# Mutating an Antibody Fv Against the Enamine Deaminase RidA

The target was the enamine deaminase RidA, of the YjgF/YER057c/UK114 family.

Target sequence: MPTHPDAPARFRVYQGSTLLGWSALESADPPMGVAFGQFIVAPAYAGLQQQVRALAGASQSGLHLVVHHLDQPVPALGVSIQDYSAECGADAIEITVLGIAYPLYEQLFPQAVAAYQQAMG

Starting Fv, numbered sequentially along each chain: VH: EVQLVQSGAEVKKPGESLKISCKGSGYNFLNDFIGWVRQMPGKGLEWMGIIHPDHSLKRYSPSFQGQVTISADKSITTAYLQWSSLKASDTAMYYCARVPVGRYDIPRGLWGQGTLVTVSS VL: DIVMTQTPLSSPVTLGQPASISCRSSQSLMDPGGDNQLSWLQQRPGQPPRLLIYEASKRASGVPDRFSGSGAGTDFTLKISRVEAEDVGVYYCMQDLRIPGTFGGGTKVEIK

Predicted structure:
Amino acid sequence: MPTHPDAPARFRVYQGSTLLGWSALESADPPMGVAFGQFIVAPAYAGLQQQVRALAGASQSGLHLVVHHLDQPVPALGVSIQDYSAECGADAIEITVLGIAYPLYEQLFPQAVAAYQQAMG
Amino acid sequence: EVQLVQSGAEVKKPGESLKISCKGSGYNFLNDFIGWVRQMPGKGLEWMGIIHPDHSLKRYSPSFQGQVTISADKSITTAYLQWSSLKASDTAMYYCARVPVGRYDIPRGLWGQGTLVTVSS
Amino acid sequence: DIVMTQTPLSSPVTLGQPASISCRSSQSLMDPGGDNQLSWLQQRPGQPPRLLIYEASKRASGVPDRFSGSGAGTDFTLKISRVEAEDVGVYYCMQDLRIPGTFGGGTKVEIK
Repeated sequence: MPTHPDAPARFRVYQGSTLLGWSALESADPPMGVAFGQFIVAPAYAGLQQQVRALAGASQSGLHLVVHHLDQPVPALGVSIQDYSAECGADAIEITVLGIAYPLYEQLFPQAVAAYQQAMG
Repeated sequence: EVQLVQSGAEVKKPGESLKISCKGSGYNFLNDFIGWVRQMPGKGLEWMGIIHPDHSLKRYSPSFQGQVTISADKSITTAYLQWSSLKASDTAMYYCARVPVGRYDIPRGLWGQGTLVTVSS
Repeated sequence: DIVMTQTPLSSPVTLGQPASISCRSSQSLMDPGGDNQLSWLQQRPGQPPRLLIYEASKRASGVPDRFSGSGAGTDFTLKISRVEAEDVGVYYCMQDLRIPGTFGGGTKVEIK
């Protein structure tokens, strides 16, 4: 099966082959190819969590995070995790994906693009 | 301390170039957008544009597209607003502001102290 | 762009009395997560803007509890339960839903 039937959300977040978690990337900014949302952790994230927190204020490109959709990587300029769970509760972890190019962005987020175009009209 | 510190006030003549700066410290500067806001004398606030300093991903308000250049130097956690040829109508207070990507990025509402730019012959 | 309309333009208030400021957007500010992306800013004379309220009703750090925000969708209200001398200034609503962000025209609160 290309996806787990009970998967919490449609995007998977990896470091190499290691699944770190999932997100719906429910918030979008179409002109800049940005999407972000709640990060739902998988067990392996525990091993990365302190490193993510230590990178507050620094680039996370060295973590080599990749987002997949339907078992395909989503090319992006950047993928980062913002972990506020120590301060704001256990579910206060977000993932941000920057710079997804068109046409892929519209294919992944057609309702967000349509809503943005309608707001411009 | 978490802050955005802007460069000092400028007095210029029409036709001159200018580059003003906004330096962030004490927070995750590279994972947030920086926005520039103009306030003309006695007027309200108007959004000029936004930049993500880690990737130089940027977008201008339509009114300011082609009128200014927004840039960043991530190695010194600084964003810039630049004119190639100032006009008297550029006389205003200019603010930078942190624009968080996600809902948990606290504290919100970080603004620079402002840079007064006066352009007169 | 999303147009933000504030009323009133000026709100002279007796010390200790309430003030209420209205903000209306040209389209819904509710994001896919169900949060309304509406902020209230305070600009005291000669100072930069200061965030008071985010996500329509959440008070920013250090903001006194006499400030409260309410509303959803297209209609939002900022209330000051008892106006103090330090509350003099201009108040702006701002939408955070779409880039570019847009500001309301401002409401001047002053003591009469």

All structures and outcomes described here were predicted by computation and judged at the binding interface, not measured.

## 1. Heavy G102E

The heavy G102E mutant was a far poorer predicted binder than the starting Fv, which remained the parent. Heavy Gly102, in CDR-H3, had only grazed target Phe36 and Glu94, and with glutamate there the Fv could not be placed reliably on the target. A long acidic side chain may have been crowded at this spot or repelled by target Glu94.

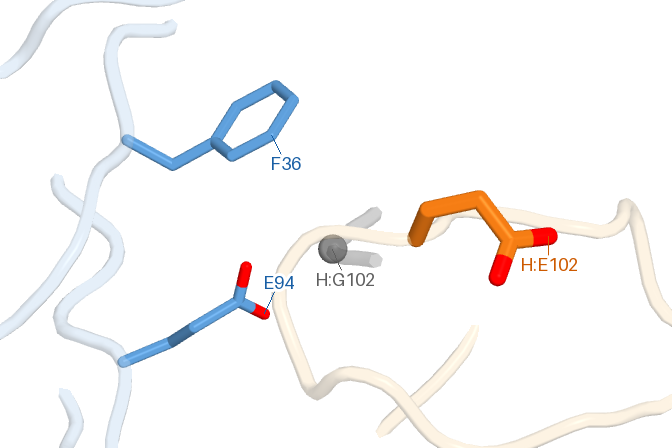
Heavy G102E laid onto the parent's pose near target Phe36 and Glu94, with the old side chain in gray, the new one in orange and target residues in blue. Dashes in these pictures mark polar contacts in a single prediction; some don't hold up in repeat predictions, and the text doesn't count them.

## 2. Light G33H

Light G33H gave a large predicted gain and became the new parent. Light Gly33, in CDR-L1, had made no lasting contact, whereas histidine lay against target Glu26 and hydrogen-bonded to it. An imidazole ring can donate a hydrogen bond to a carboxylate while covering it with a flat surface, which probably explains the benefit.

Elsewhere, heavy Tyr104 gained contact with target Cys88, and light Ile99 met target Met32 and formed a backbone hydrogen bond to target Asp29. Heavy His55 lost contact with target Leu98.

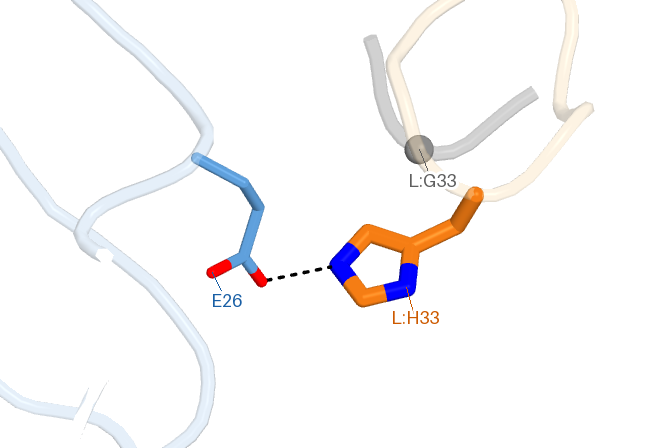
Light G33H beside target Glu26.

## 3. Heavy G102A + light P32V

Heavy G102A + light P32V scored about level with the parent and was not kept. Alanine at heavy 102 only brushed target Glu94, and valine at light 32 rested on target Glu26 as proline had. New hydrogen bonds from heavy Asn31 to target Gly57 and Ser80 may have offset contacts lost at target Thr96 and Asp29. In this pairing, heavy 102 appeared to have room for a methyl group.

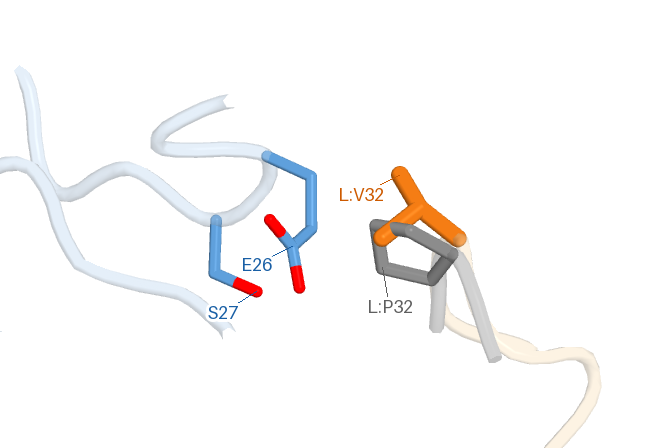
Light P32V beside target Glu26 and Ser27.

## 4. Light H33N

The light H33N mutant underperformed the parent in silico by a wide margin. The hydrogen bond and packing between light His33 and target Glu26 gave way to a glancing contact. Asparagine can also donate hydrogen bonds, so polarity alone seemed insufficient: the reach and ring surface of histidine probably mattered.

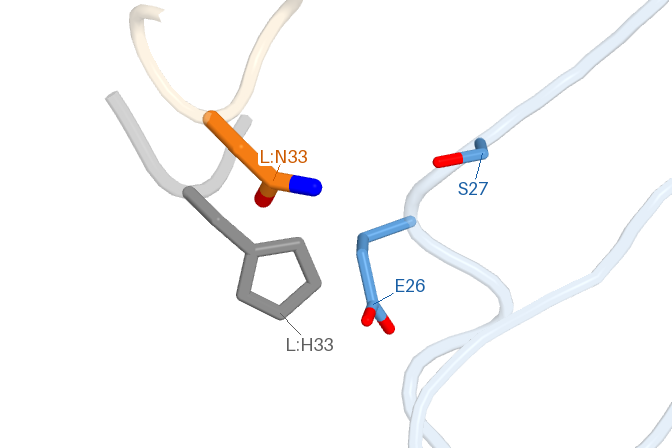
Light H33N with target Glu26 and Ser27.

## 5. Heavy D54S

Heavy D54S was expected to hurt binding. In CDR-H2, heavy Asp54 had touched target Ser59 and hydrogen-bonded to it, while serine held no consistent contact, probably being too short to span the gap. A new salt bridge between heavy Arg59 and target Asp29 evidently did not compensate. Light Ile99 also lost its hydrogen bond to that aspartate, and heavy Val101 left target Thr96.

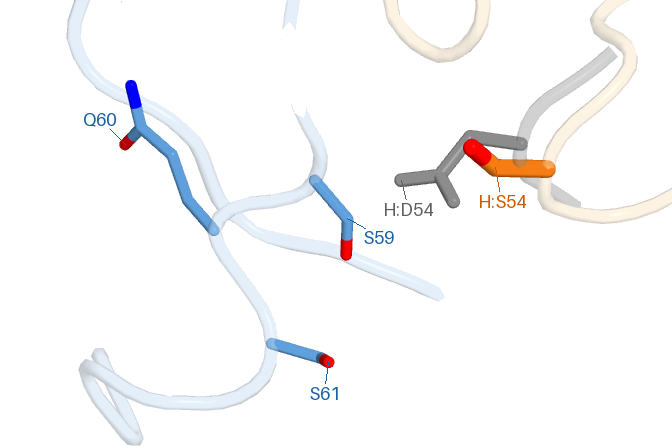
Heavy D54S near target Ser59, Gln60 and Ser61.

## 6. Light P32G

By the score, light P32G was inferior to the parent. Proline had rested against target Glu26, but glycine lost that contact, and light Ile99 parted from target Met32. Since valine had preserved the Glu26 contact in mutant 3, light 32 seemed to need a compact side chain more than the proline ring itself.

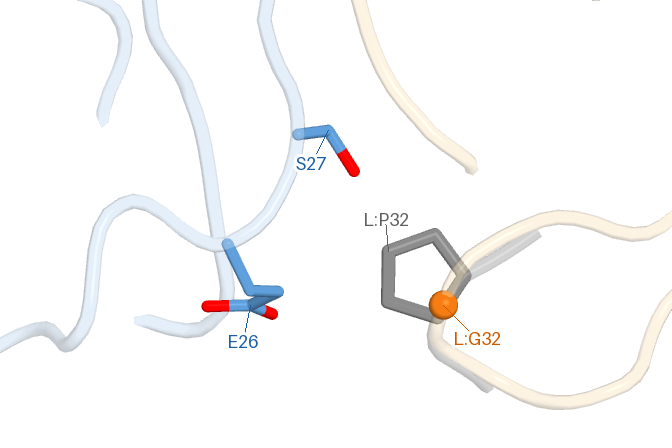
Light P32G near target Glu26 and Ser27.

## 7. Heavy Y104K + light I99N

A large predicted loss followed from heavy Y104K + light I99N. Heavy Tyr104 had nestled among target Tyr84, Cys88, Ala92 and Glu94, of which lysine retained only Tyr84. In CDR-L3, asparagine at light 99 hydrogen-bonded to target Asp29 but lacked isoleucine's packing against Asp29 and Met32. Both mutations replaced a good packing surface with a more polar group, and either could have been responsible.

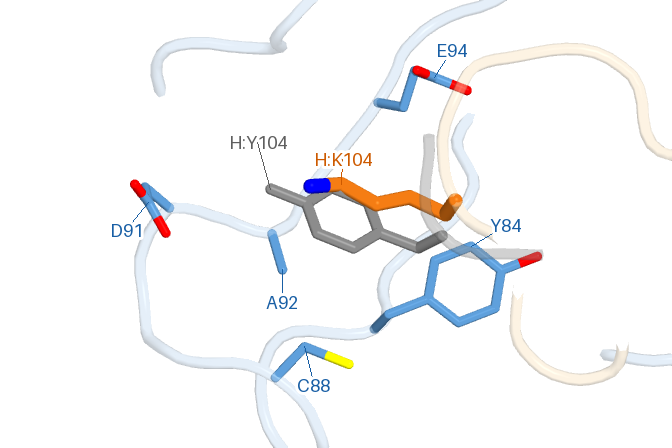
Heavy Y104K among target Tyr84, Cys88, Asp91, Ala92 and Glu94.

## 8. Heavy L30M + light M30V

Heavy L30M + light M30V outperformed the parent in silico, and both mutations were carried forward. In CDR-H1, heavy Leu30 had leaned on target Ala58 and Ser59. Methionine instead formed a main-chain hydrogen bond with the backbone of target Gly57, as did heavy Asn31, while heavy Val101 lost contact with target Thr96.

Light 30 had no stable target contact before or after. The new backbone pairing suggested a better-seated CDR-H1, although neither mutation was tested alone.

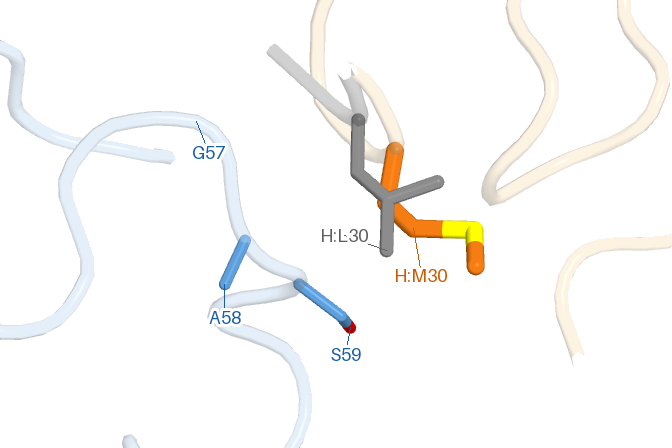
Heavy L30M alongside target Gly57, Ala58 and Ser59.

## 9. Heavy F29M + R59T

Heavy F29M + R59T left predicted binding essentially unchanged, so the parent stayed. Heavy 29 skimmed target Gly57 with either side chain. Heavy Arg59 had formed a salt bridge with target Asp29 and lain against Pro31 and Met32, whereas threonine kept only Met32, which heavy Ile50 no longer touched.

Gains elsewhere may have balanced these losses: heavy Phe33 reached target Val34, heavy Leu57 reached target Leu98, and heavy Asp105 hydrogen-bonded to target Tyr84.

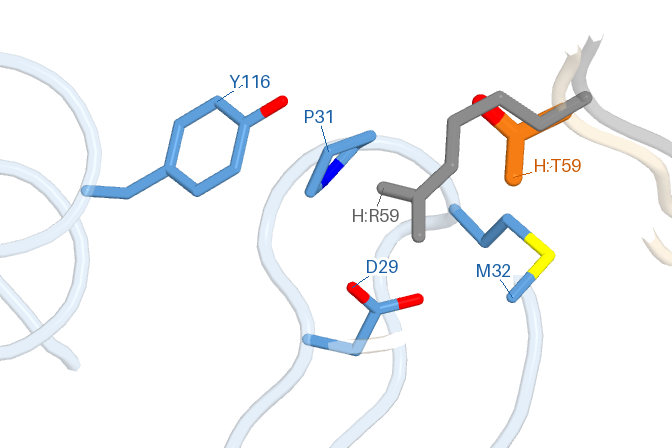
Heavy R59T with target Asp29, Pro31, Met32 and Tyr116.

## 10. Heavy N31H

The heavy N31H mutant was neither superior nor inferior by the score and was set aside. Histidine preserved asparagine's hydrogen bonds to the target Gly57 backbone and to Ser80, and it extended to target Gln82 and Thr96. The added packing brought no evident advantage, suggesting that the shared interactions were the useful ones.

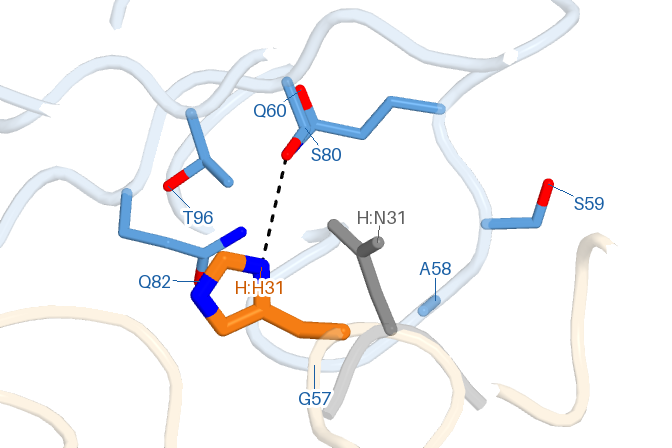
Heavy N31H near target Gly57, Ser80, Gln82 and Thr96.

## 11. Heavy K58T + D105A

Heavy K58T + D105A was about neutral in silico and was not adopted. Heavy Lys58 had made only faint contact with target Met32, which threonine gave up. Heavy 105 stayed at the fringe of target Tyr84 as either aspartate or alanine. Both charged side chains had been marginal to this interface, which probably made them easy to replace.

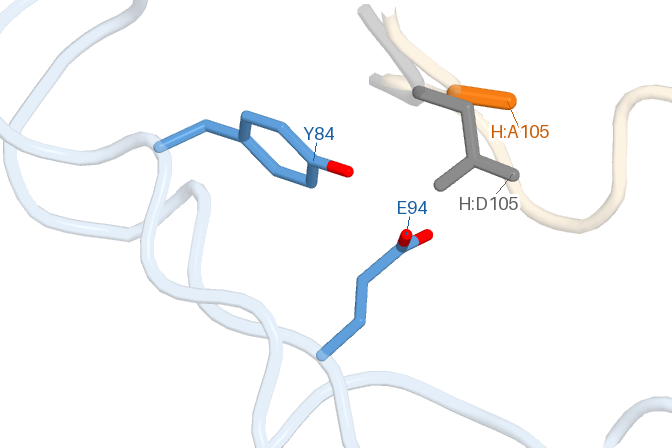
Heavy D105A near target Tyr84 and Glu94.

## 12. Heavy R59Y + Y104G

With heavy R59Y + Y104G, the Fv was a much poorer predicted binder. No dependable arrangement of the complex emerged, so the new contacts were unknown. The mutations removed both the arginine that had paired with target Asp29 and the ring that had covered the patch around target Tyr84. Heavy Arg59 had been replaceable in mutant 9, and mutant 7 had also lacked Tyr104, so suspicion fell on Y104G. A bulky tyrosine at heavy 59 could nevertheless have contributed.

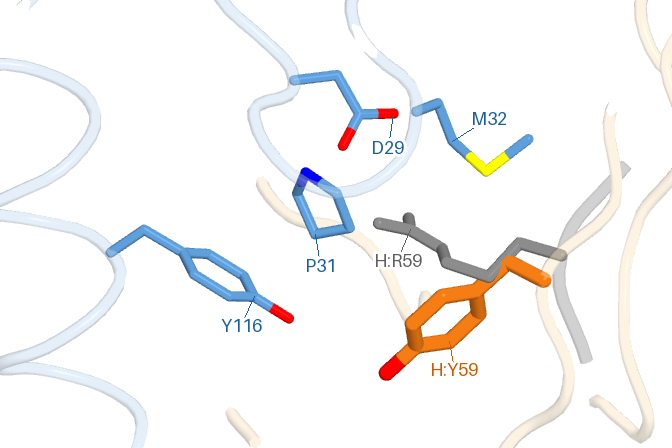
Heavy R59Y with target Asp29, Pro31, Met32 and Tyr116.

## 13. Heavy F33M

Heavy F33M produced a predicted loss. The ring of heavy Phe33 had bridged target Met32 and Leu98, but methionine reached only Met32. Both side chains are hydrophobic, so the difference probably lay in shape, with a broad, rigid ring spanning the patch better than a flexible chain.

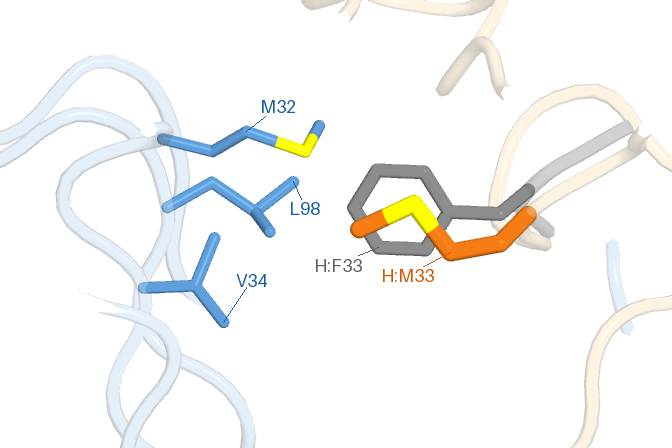
Heavy F33M facing target Met32, Val34 and Leu98.

## 14. Heavy V101T + G102A

Heavy V101T + G102A was expected to hurt binding severely. Heavy Val101 had pressed against target Phe36, while threonine only skirted Phe36, Glu94 and Thr96. Alanine at heavy 102 again brushed target Glu94. Heavy His55 regained target Leu98, and light Ile99 lost its packing against target Asp29.

Threonine resembles valine in shape but trades a methyl for a hydroxyl, a poorer partner for an aromatic ring. The tolerance of G102A in mutant 3 pointed toward V101T, though the adjacent mutations may have acted together.

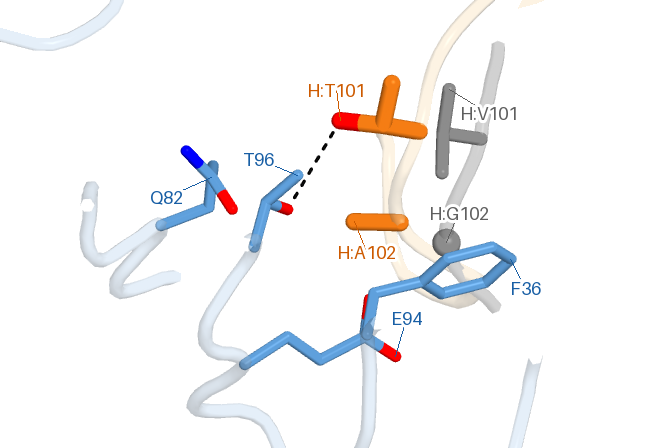
Heavy V101T + G102A near target Phe36, Gln82, Glu94 and Thr96.

## 15. Heavy F29Y + H52M

The heavy F29Y + H52M mutant was far inferior by the score. Heavy 29 still grazed target Gly57, and methionine at heavy 52 lay against target Leu98 as histidine had. The contacts did not explain the loss or show which mutation caused it.

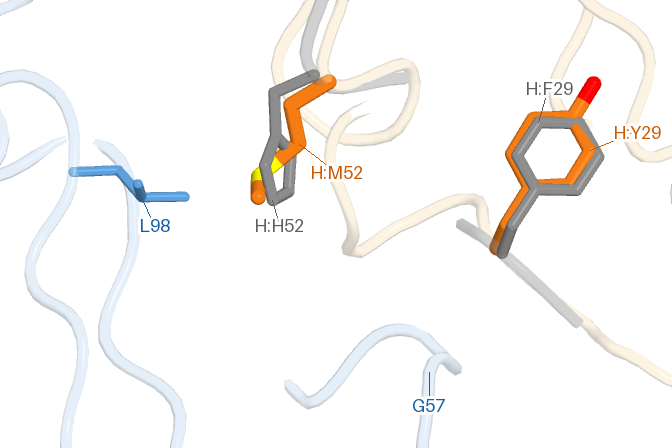
Heavy F29Y + H52M with target Gly57 and Leu98.

## 16. Heavy P53L + light P100L

Heavy P53L + light P100L was a better predicted binder than the parent and replaced it. Neither position, in CDR-H2 and CDR-L3 respectively, engaged the target steadily before or after. Nearby, however, heavy His55 and Leu57 gained contact with target Leu98, and Leu57 also met target Gly99. Light Arg98 lost contact with target Tyr116.

Proline restricts the backbone, so its replacement may have let the loops settle differently. The benefit could not be assigned to either mutation alone.

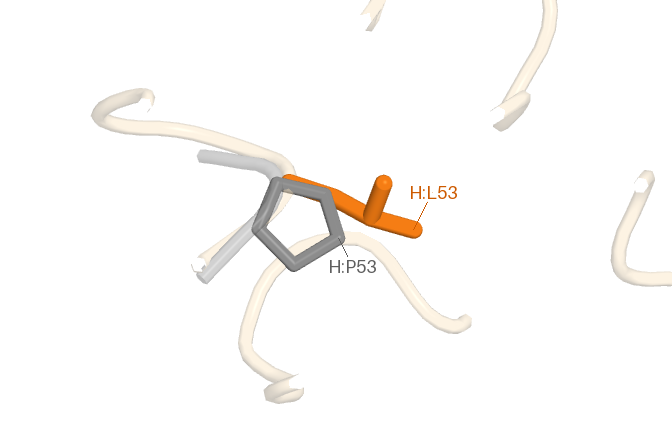
Heavy P53L, with no target residue close enough to be drawn.

## The resulting Fv and the target's preferences

Mutant 16 was the best design overall and far outperformed the starting Fv in silico. It carried heavy L30M + P53L and light M30V + G33H + P100L, and its interface was predicted with confidence.

Final Fv: VH: EVQLVQSGAEVKKPGESLKISCKGSGYNFMNDFIGWVRQMPGKGLEWMGIIHLDHSLKRYSPSFQGQVTISADKSITTAYLQWSSLKASDTAMYYCARVPVGRYDIPRGLWGQGTLVTVSS VL: DIVMTQTPLSSPVTLGQPASISCRSSQSLVDPHGDNQLSWLQQRPGQPPRLLIYEASKRASGVPDRFSGSGAGTDFTLKISRVEAEDVGVYYCMQDLRILGTFGGGTKVEIK

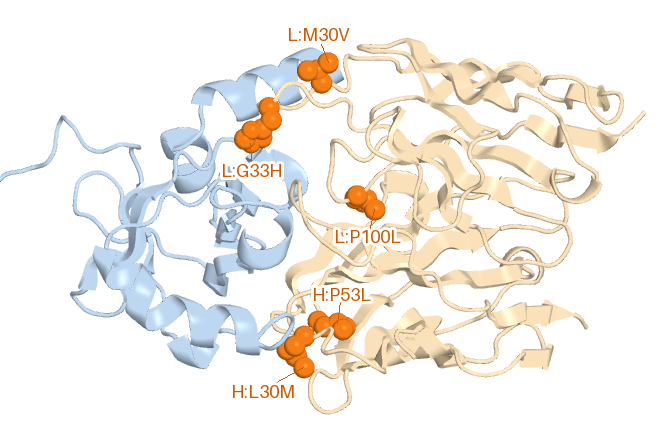
The final complex, with the target in pale blue, the Fv in pale orange and side chains that differ from the start as orange spheres.

The clearest preferences came from single mutations. The predictions favored histidine at light 33 and a compact side chain at light 32 against target Glu26, aspartate at heavy 54 to reach target Ser59, and an aromatic ring at heavy 33 across target Met32 and Leu98. At heavy 31, either asparagine or histidine supplied the hydrogen bond to target Ser80.

Paired mutations suggested, less firmly, a nonpolar valine at heavy 101 against target Phe36, tyrosine at heavy 104 beside target Tyr84, and isoleucine at light 99 against target Asp29 and Met32. They also favored methionine at heavy 30 together with valine at light 30, and leucines at both heavy 53 and light 100.

The predictions argued against glutamate at heavy 102, glycine at light 32 or 33, asparagine at light 33, and the heavy F29Y + H52M combination. More broadly, they favored keeping rings and nonpolar side chains on the target's hydrophobic patches, and offering its polar groups partners long enough to reach them.